Designing a minibinder for a bacterial EVE domain-containing protein

The target is a bacterial EVE domain-containing protein, or possibly one domain of it.

Target sequence: MNYWLVKSEPDKYGWSHFTAQGRAVWDGVRNYQARNNLVAMQVGDQVLFYHSVTNPGVVGLATVVREAYPDPTAPDDPRWRVVELEPVMPLTRPVSLAQIKAEPMLGNIALIKQSRLSVMPIRPDEFELIVKLGMSV

Starting binder, 91 residues: SEELKEKVQDHFVKFYLGLLEGKEEGYEKMKNLLIDTARKEGDIELAFQFLKLIKEVFKMNKKERVREILKKLIKEVDKELKKIEKEDKNQ

Predicted complex (target, then binder):
């Protein structure tokens, strides 16, 4: 079981659009590190859905439902891969980037250390803490 | 107490994440912790606060098996908390 975070601009493809669709092809990734992370995903892996740019933060949980295959938006270029994700649940309260930066245990999270990376691995303890912050009484 | 609240929250998050991974162990421990929060620790208000959170998670969750397990937990805990609440009022 692996844990991931994916970024999406909410004005272009936000949590609400994702849930209305029910299933997303995570296409258009053109960074080699992000592509390698997609290739490492397995069905059942858990994914944090992160809104970038506007009100940045983790807003929901998703799961991998199809492993990597060629990106249909680059049909003549076999380098690029997509996975398919399904929404699981919105967090009961979004976990803002500011909250994440304020947590000592999250200080080395790839979200902070590699701010341009759009698909990244998350450690199990990092994943658990973010979910805990987003599901509080 | 804040320590009790942290303990219950930690257990619920671990239980819930386990459900997402297809693990169903820990159901009885989670149920008993919620009931014991009210009965042994005397904090029925905190127990109801967590029941409310679990109901929110149930409503928002899209995985049917997880929903079924949470629904059962909610029903059993709600029944026991209301029983405890009635016992306290009849004192």
């Amino acid at each position: 079981m692996n844990y991931w975070l994916v970024k999406s601009e909410p004005d272009k493809y936000g949590w609400s659009h994702f849930t209305a669709q029910g299933r997303a092809v995570w296409d258009g990734v053109r960074n080699y590190q992000a592509r390698n992370n997609l290739v490492a995903m397995q069905v059942g892996d858990q994914v944090l859905f992160y809104h970038s740019v506007t009100n940045p933060g983790v807003v929901g949980l998703a799961t991998v439902v199809r492993e990597a295959y060629p990106d249909p938006t680059a049909p003549d270029d076999p380098r690029w891969r997509v996975v398919e994700l399904e929404p699981v649940m919105p967090l009961t309260r979004p976990v803002s980037l500011a909250q994440i930066k304020a947590e000592p245990m999250l200080g080395n999270i790839a979200l902070i250390k590699q701010s341009r990376l759009s698909v990244m691995p998350i450690r199990p303890d990092e994943f658990e803490l973010i979910v805990k912050l987003g599901m509080s009484v | 107490s804040e320590e009790l609240k942290e303990k219950v929250q930690d257990h619920f998050v671990k239980f819930y994440l386990g459900l997402l991974e297809g693990k169903e162990e820990g159901y009885e421990k989670m149920k008993n912790l919620l009931i014991d929060t009210a009965r042994k620790e005397g904090d029925i208000e905190l127990a109801f606060q967590f029941l409310k959170l679990i109901k929110e998670v149930f409503k928002m969750n899209k995985k049917e098996r997880v929903r079924e397990i949470l629904k059962k937990l909610i029903k059993e805990v709600d029944k026991e908390l209301k029983k405890i609440e009635k016992e306290d009022k009849n004192q």

The target site includes a strand from Pro87 to Pro90, a helix bearing Phe127, Glu128, Val131 and Lys132, and the tail from Met135 to Val137. All structures and binding effects here are computed, not measured. Each mutant is built from the best design so far, called the parent, and compared with it. Replaced residues are always the binder's, and the residues they touch are the target's.

Mutant 1. Q: Val57 rests on target Met89 and Met135, Met60 on Met89, Pro90 and Thr92, and Lys63 grazes Thr63 and Val88. Is predicted binding lower or higher after V57I/M60F/K63R? A: Lower. Ile57 keeps its partners and Arg63 brushes Gln46, but Phe60 loses Thr92. A rigid ring may fit this strand less well than a flexible chain.

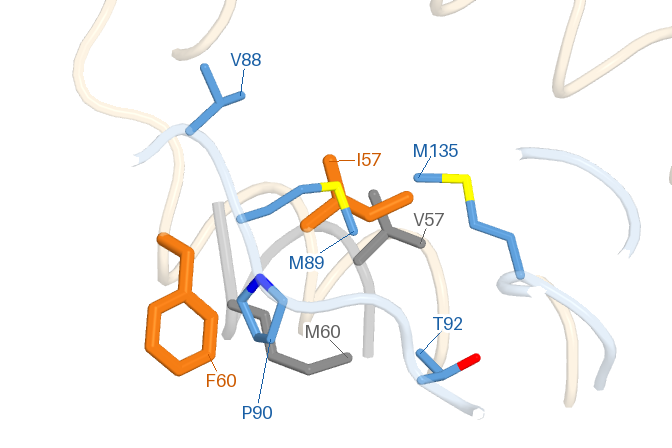
M60F and V57I near target Met89, Pro90, Thr92 and Met135, with old side chains gray, new ones orange and target residues blue. These views use one predicted model apiece and draw its polar contacts as dashes; some don't hold up in repeat predictions, and the text doesn't count them.

Mutant 2. Q: In binder helix 1, Lys5 touches target Val137, while Glu6 and Asp10 form salt bridges with Lys132. What is the expected effect of K5R/E6F/D10E? A: It is expected to diminish binding greatly. Arg5 still meets Val137, but both bridges disappear, as does one from binder Lys14 to Glu128. Glu10 sits near Glu128, so repulsion probably compounds the loss.

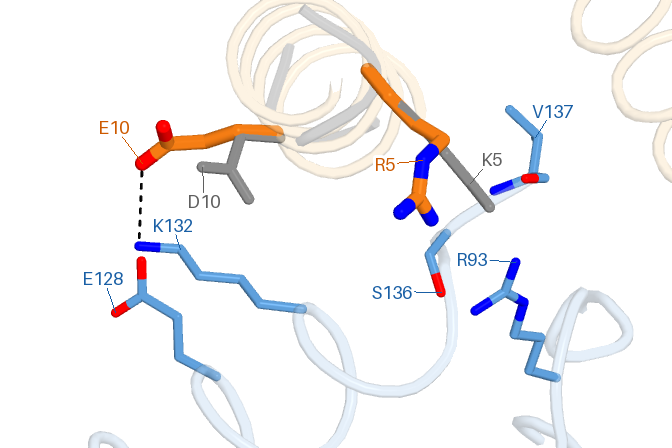
K5R and D10E near target Glu128, Lys132 and Val137, with the old binder laid onto the new pose.

Mutant 3. Q: Glu21 touches target Met1 and hydrogen-bonds to Tyr3, while loop residue Lys62 lies on Pro87 and shares a backbone hydrogen bond with Val88. Is predicted binding impaired by E21W/K62V? A: Yes, impaired. Trp21 meets Met1 and Gln46 without bonding to Tyr3, and Val62 keeps the backbone bond but leaves Pro87. Either loss could matter.

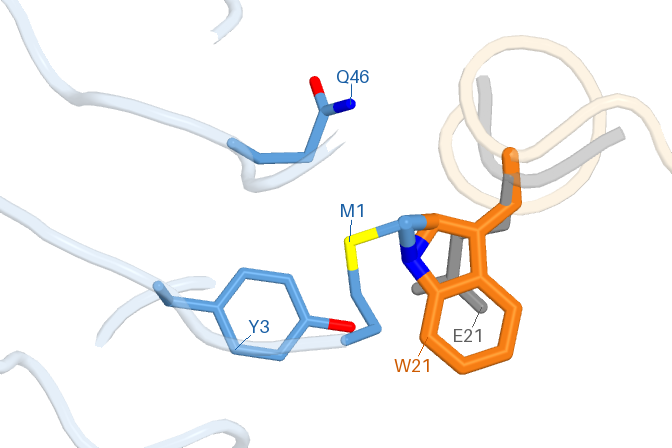
E21W near target Met1, Tyr3 and Gln46.

Mutant 4. Q: Gln9 hydrogen-bonds to the backbone of target Lys132 and Met135, and Leu17 covers Phe127, Glu128 and Val131. Is predicted binding lower or higher after Q9D/L17S? A: Much lower. No reliable pose emerges. Serine may be too small and polar for the leucine's patch, and aspartate cannot donate hydrogen bonds as glutamine does.

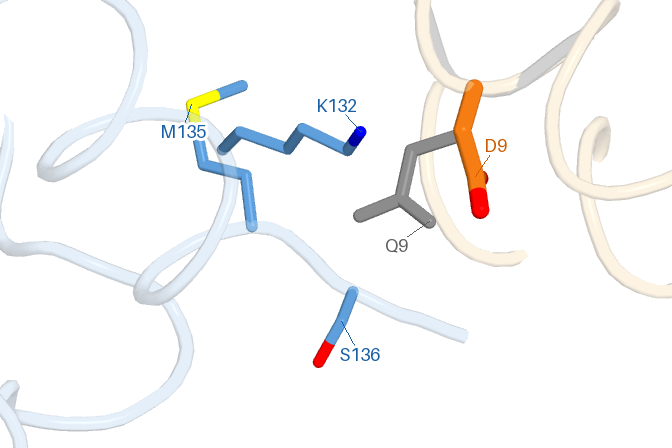
Q9D laid onto the parent's pose, near target Lys132, Met135 and Ser136.

Mutant 5. Q: In binder helix 3, Leu53 contacts target Thr92, Met135 and Val137, and Met60 contacts Met89, Pro90 and Thr92. What should L53E/M60K do to binding? A: It is expected to diminish it sharply. Glu53 hydrogen-bonds to Ser136 but leaves Met135, both new residues miss Thr92, and binder Gln9 loses its bond to Met135. A charge probably suits the leucine's greasy surroundings poorly.

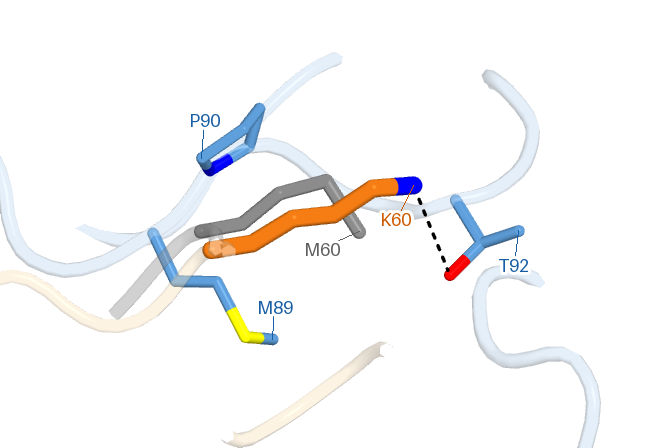
M60K near target Met89, Pro90 and Thr92.

Mutant 6. Q: Gln9 and Leu53 both meet the target's tail at Met135, while Asn61 skims Val88 and Met89. Is predicted binding impaired by Q9R/L53Q/N61E? A: Yes, severely. The binder cannot be placed with confidence, so contacts offer no explanation. Added charge and polarity around the nonpolar Met135 may contribute.

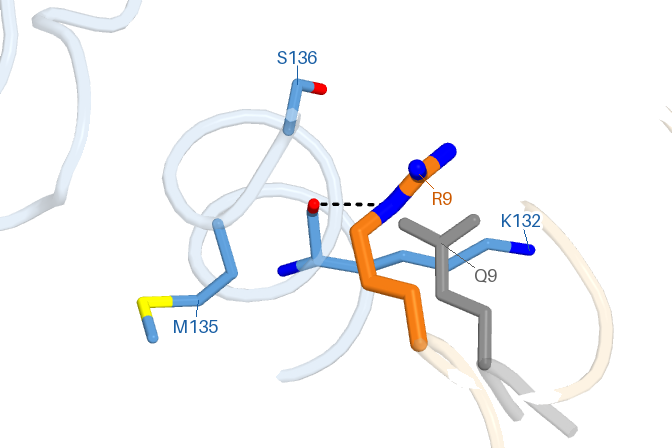
Q9R near target Lys132, Met135 and Ser136.

Mutant 7. Q: Leu17 lies against target Phe127, Glu128 and Val131, and Glu21 reaches Met1 and Tyr3. Is predicted binding lower or higher after L17N/E21Y? A: Far lower. The complex is again uncertain with a polar residue at binder position 17. That suggests a need for hydrophobic cover there, though E21Y may share the blame.

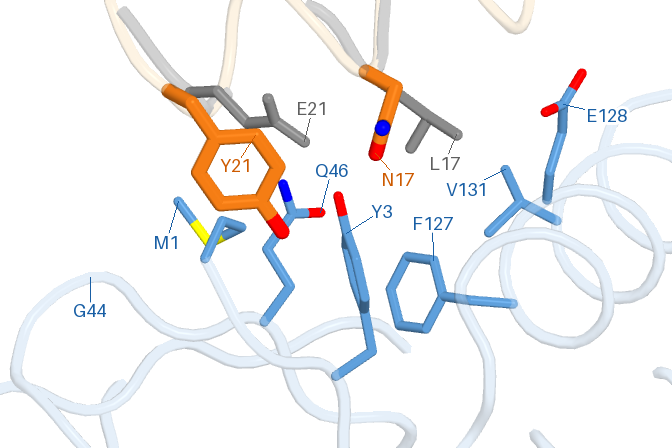
E21Y and L17N laid onto the parent's pose, near target Met1, Tyr3, Phe127 and Val131.

Mutant 8. Q: Gln9 bonds to the backbone of target Lys132 and Met135, and Met60 spans Met89, Pro90 and Thr92. What is the expected effect of Q9L/M60K? A: It is expected to enhance binding, and this mutant becomes the parent. Leu9 leans on Lys132, and Lys60 on Met89 and Pro90. Binder Lys5 gains a hydrogen bond to the Val137 backbone, and binder Glu56 reaches Thr92. This packing may outweigh the glutamine's lost bonds, though neither replacement is tested alone. Because mutant 5 also carries M60K, L53E looks the likelier problem there.

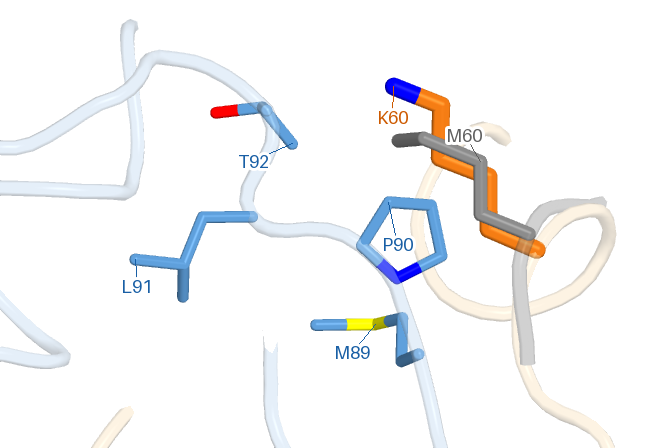
M60K near target Met89, Pro90, Leu91 and Thr92.

Mutant 9. Q: Lys5 bonds to the backbone of target Val137, and Leu53 rests on Met135. Is predicted binding impaired by K5Y/L53W? A: Yes, greatly. Tyr5 lies along the target's tail and Trp53 meets Met89 and Met135, but the binder shifts. Its Glu6 loses the bridge to Lys132, its Phe12 leaves Met135 and its Val13 leaves Val131. The bulky rings may push it out of place.

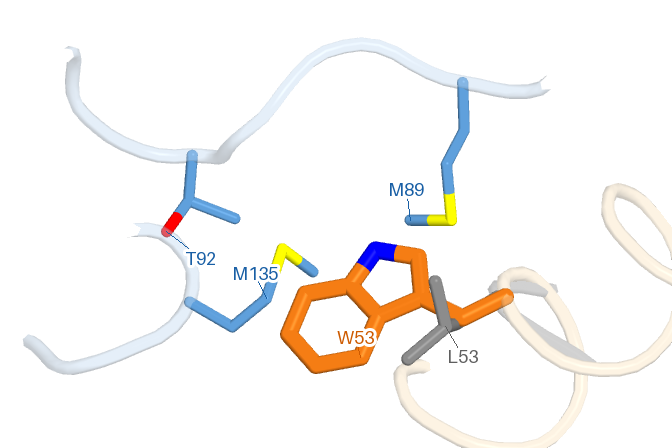
L53W near target Met89, Thr92 and Met135, with the old binder laid onto the new pose.

Mutant 10. Q: Lys14 forms a salt bridge with target Glu128, and Gln49 just brushes Val137. Is predicted binding lower or higher after K14M/Q49I? A: Much lower. There is no dependable pose to inspect. Removing a positive charge beside the acidic Glu128 is a plausible cause, but Q49I cannot be excluded.

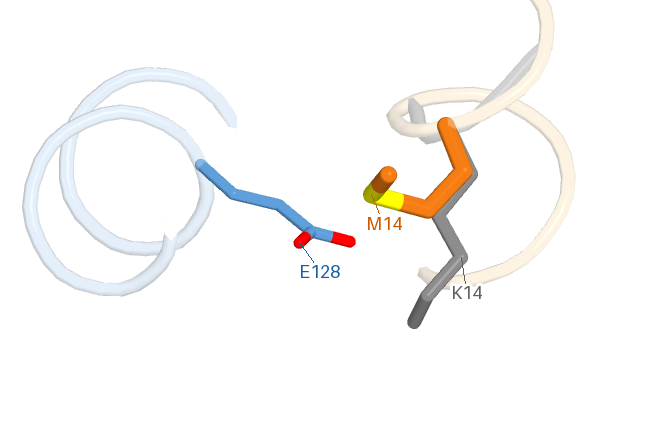
K14M laid onto the parent's pose, near target Glu128.

Mutant 11. Q: Val13 sits on target Val131 and Lys132, Glu21 bonds to Tyr3 and Gln46, and Val57 touches Met89. What effect is expected from V13M/E21V/V57T? A: A large predicted loss of binding. No clear arrangement is found. Crowding by Met13, lost hydrogen bonds at Val21 and the polarity of Thr57 could each unsettle the binder.

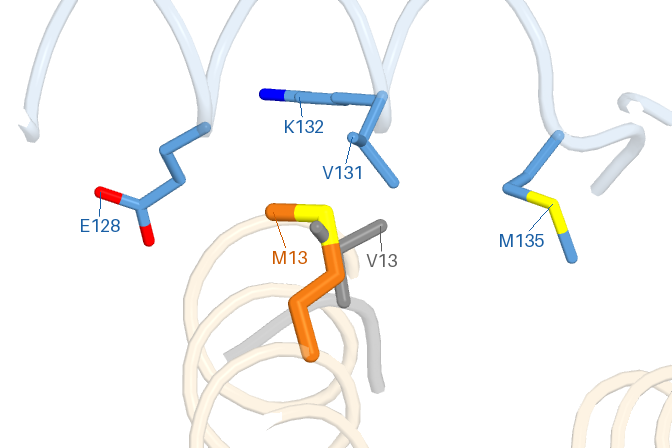
V13M near target Glu128, Val131, Lys132 and Met135.

Mutant 12. Q: Asn61 grazes target Val88 and Met89, while Lys62 touches Pro87 and bonds backbone to backbone with Val88. Is predicted binding impaired by N61T/K62M? A: Not at all; it is enhanced, and this mutant becomes the parent. Thr61 settles on Met89, and Met62 adds Thr19 while keeping the lysine's contacts. Together they probably give the loop a closer nonpolar fit along the target strand.

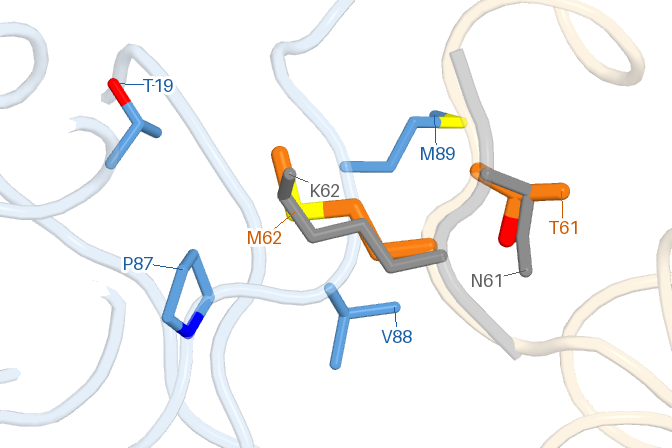
K62M and N61T near target Thr19, Pro87, Val88 and Met89.

Mutant 13. Q: Glu6 pairs with target Lys132, while Lys59 and Glu85 make no lasting target contact. Is predicted binding lower or higher after E6D/K59E/E85R? A: Higher, so all three replacements pass into the parent. Asp6 keeps the salt bridge, and Glu59 and Arg85 still have no steady partner. Binder Leu9 gains Val137 and binder Val13 gains Glu128, perhaps reflecting snugger seating, but the contacts do not reveal which replacement helps.

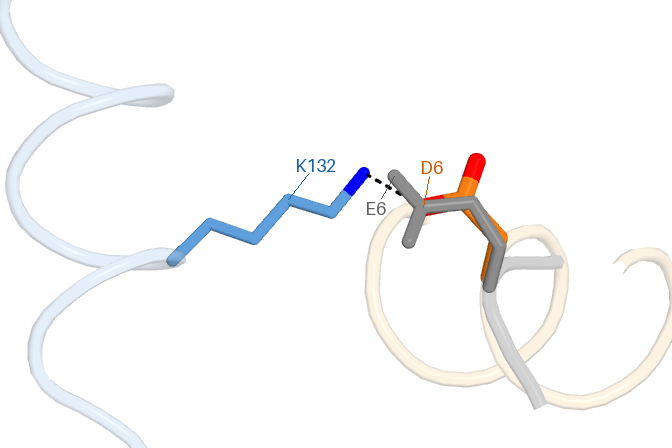
E6D near target Lys132.

Mutant 14. Q: Asp6 pairs with target Lys132, Leu9 touches Lys132 and Val137, and Leu17 covers Phe127, Glu128 and Val131. What is the expected effect of D6E/L9E/L17D? A: It is expected to diminish binding greatly. No trustworthy pose results. Earlier parents carry Glu6, so the likelier cause is swapping two leucines for acids against largely nonpolar surface, one of them beside target Glu128.

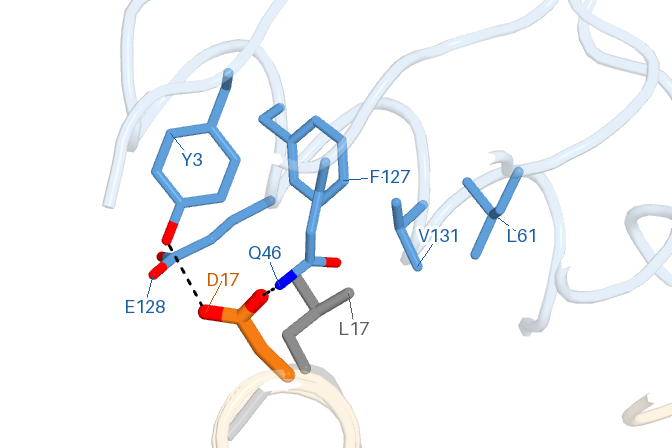
L17D near target Gln46, Phe127, Glu128 and Val131.

Mutant 15. Q: Lys60 lies across target Met89 and Pro90, and Lys63 touches Val88. Is predicted binding impaired by K60R/K63A? A: No, it is about the same, and the parent stays. Arg60 adds Thr92 and a hydrogen bond to the Leu91 backbone, while Ala63 loses contact. Gain and loss may cancel, or both may matter little.

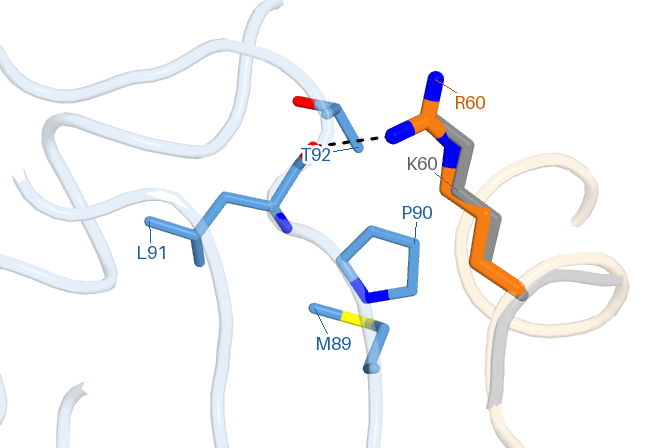
K60R near target Met89, Pro90, Leu91 and Thr92.

Mutant 16. Q: Leu20 rests on target Gln46 and Val88, and Phe50 on Val137. Is predicted binding lower or higher after L20K/F50L? A: Lower. Lys20 keeps the same neighbours, but binder Glu21 loses its bond to Tyr3, and binder Leu50, Lys5 and Leu9 no longer pack against Val137. These losses seem to outweigh a new salt bridge from binder Lys63 to target Glu86.

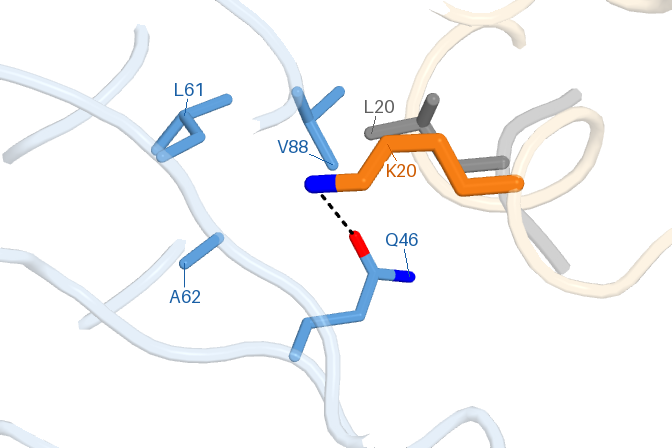
L20K near target Gln46, Leu61 and Val88.

Mutant 17. Q: Val13 nestles among target Glu128, Val131 and Lys132, and Met62 meets Thr19, Pro87 and Val88. What should V13K/M62V do to binding? A: It is expected to diminish it steeply. The binder's placement is unresolved. Lys13 may crowd the target helix and repel Lys132, while Val62 may fall short of Pro87, as in mutant 3.

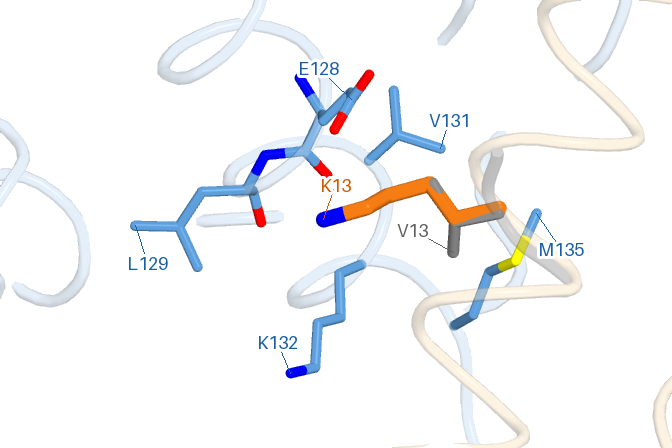
V13K laid onto the parent's pose, near target Glu128, Val131 and Lys132.

Mutant 18. Q: Leu20 contacts target Gln46 and Val88, and Leu53 contacts Met135. Is predicted binding impaired by L20V/L53M? A: No, it is essentially preserved, and the parent is kept. Val20 holds the same partners, while Met53 moves to Ser136 and Val137. Both positions appear to accept another nonpolar side chain of moderate size.

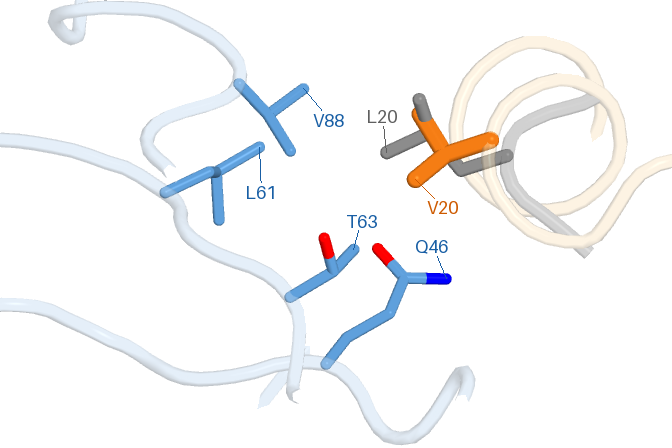
L20V near target Gln46, Leu61, Thr63 and Val88.

Mutant 19. Q: Asp6 forms a salt bridge with target Lys132, and Leu9 touches Lys132 and Val137. Is predicted binding lower or higher after D6P/L9R? A: Lower. Pro6 loses the bridge, and Arg9 leaves Val137 while staying against the like-charged Lys132. Poorer charge matching is a likely reason, and proline may also strain the binder's helix.

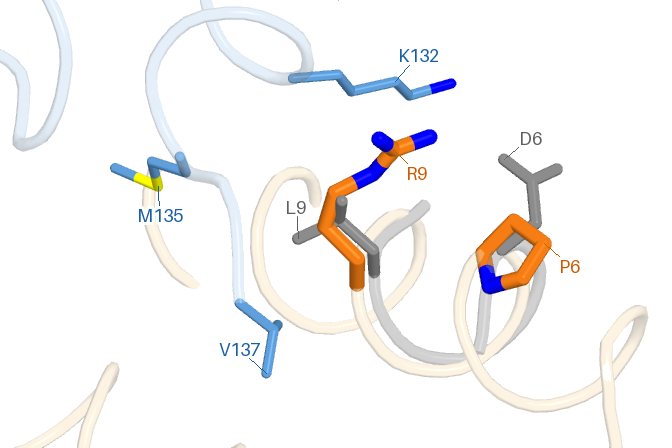
L9R and D6P near target Lys132, Met135 and Val137.

The best design is mutant 13, which carries E6D/Q9L/K59E/M60K/N61T/K62M/E85R and is predicted to bind far better than the start.

Final sequence: SEELKDKVLDHFVKFYLGLLEGKEEGYEKMKNLLIDTARKEGDIELAFQFLKLIKEVFEKTMKERVREILKKLIKEVDKELKKIRKEDKNQ

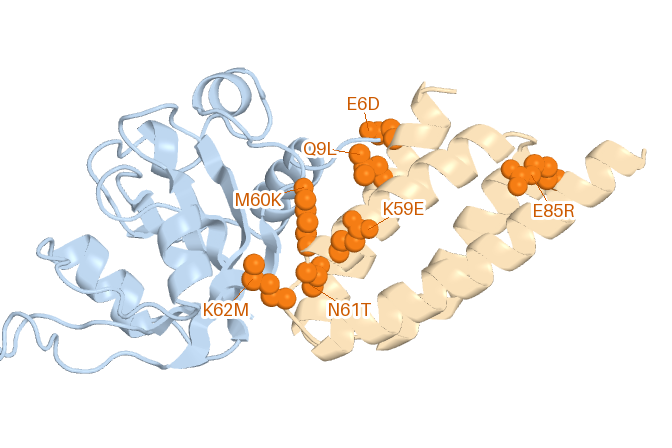
The whole final complex, with the target pale blue, the binder pale orange and side chains that differ from the start as orange spheres.

Since replacements always come in groups, preferences at single positions are inferences. The predictions favor a nonpolar face on binder helix 1: Leu9, a compact Val13 and Leu17 against the target helix, with Phe12 and Tyr16 over target Met135. Around this face they favor binder acids at 6 and 10 for target Lys132, Lys14 beside target Glu128, and Glu21 hydrogen-bonded to target Tyr3 and Gln46.

In binder helix 3, they favor Phe50 and leucine or methionine at 53 against the target's tail, with Val57 and a long, flexible lysine or arginine at 60 over target Met89. In the binder's loop, Thr61 and Met62 suit the target strand and keep the backbone bond to its Val88. The predictions argue against polar residues at binder positions 17 and 53, charges at 9, long side chains at 13, bulky rings at 5 and 53 together, and giving up the salt bridges to target Lys132.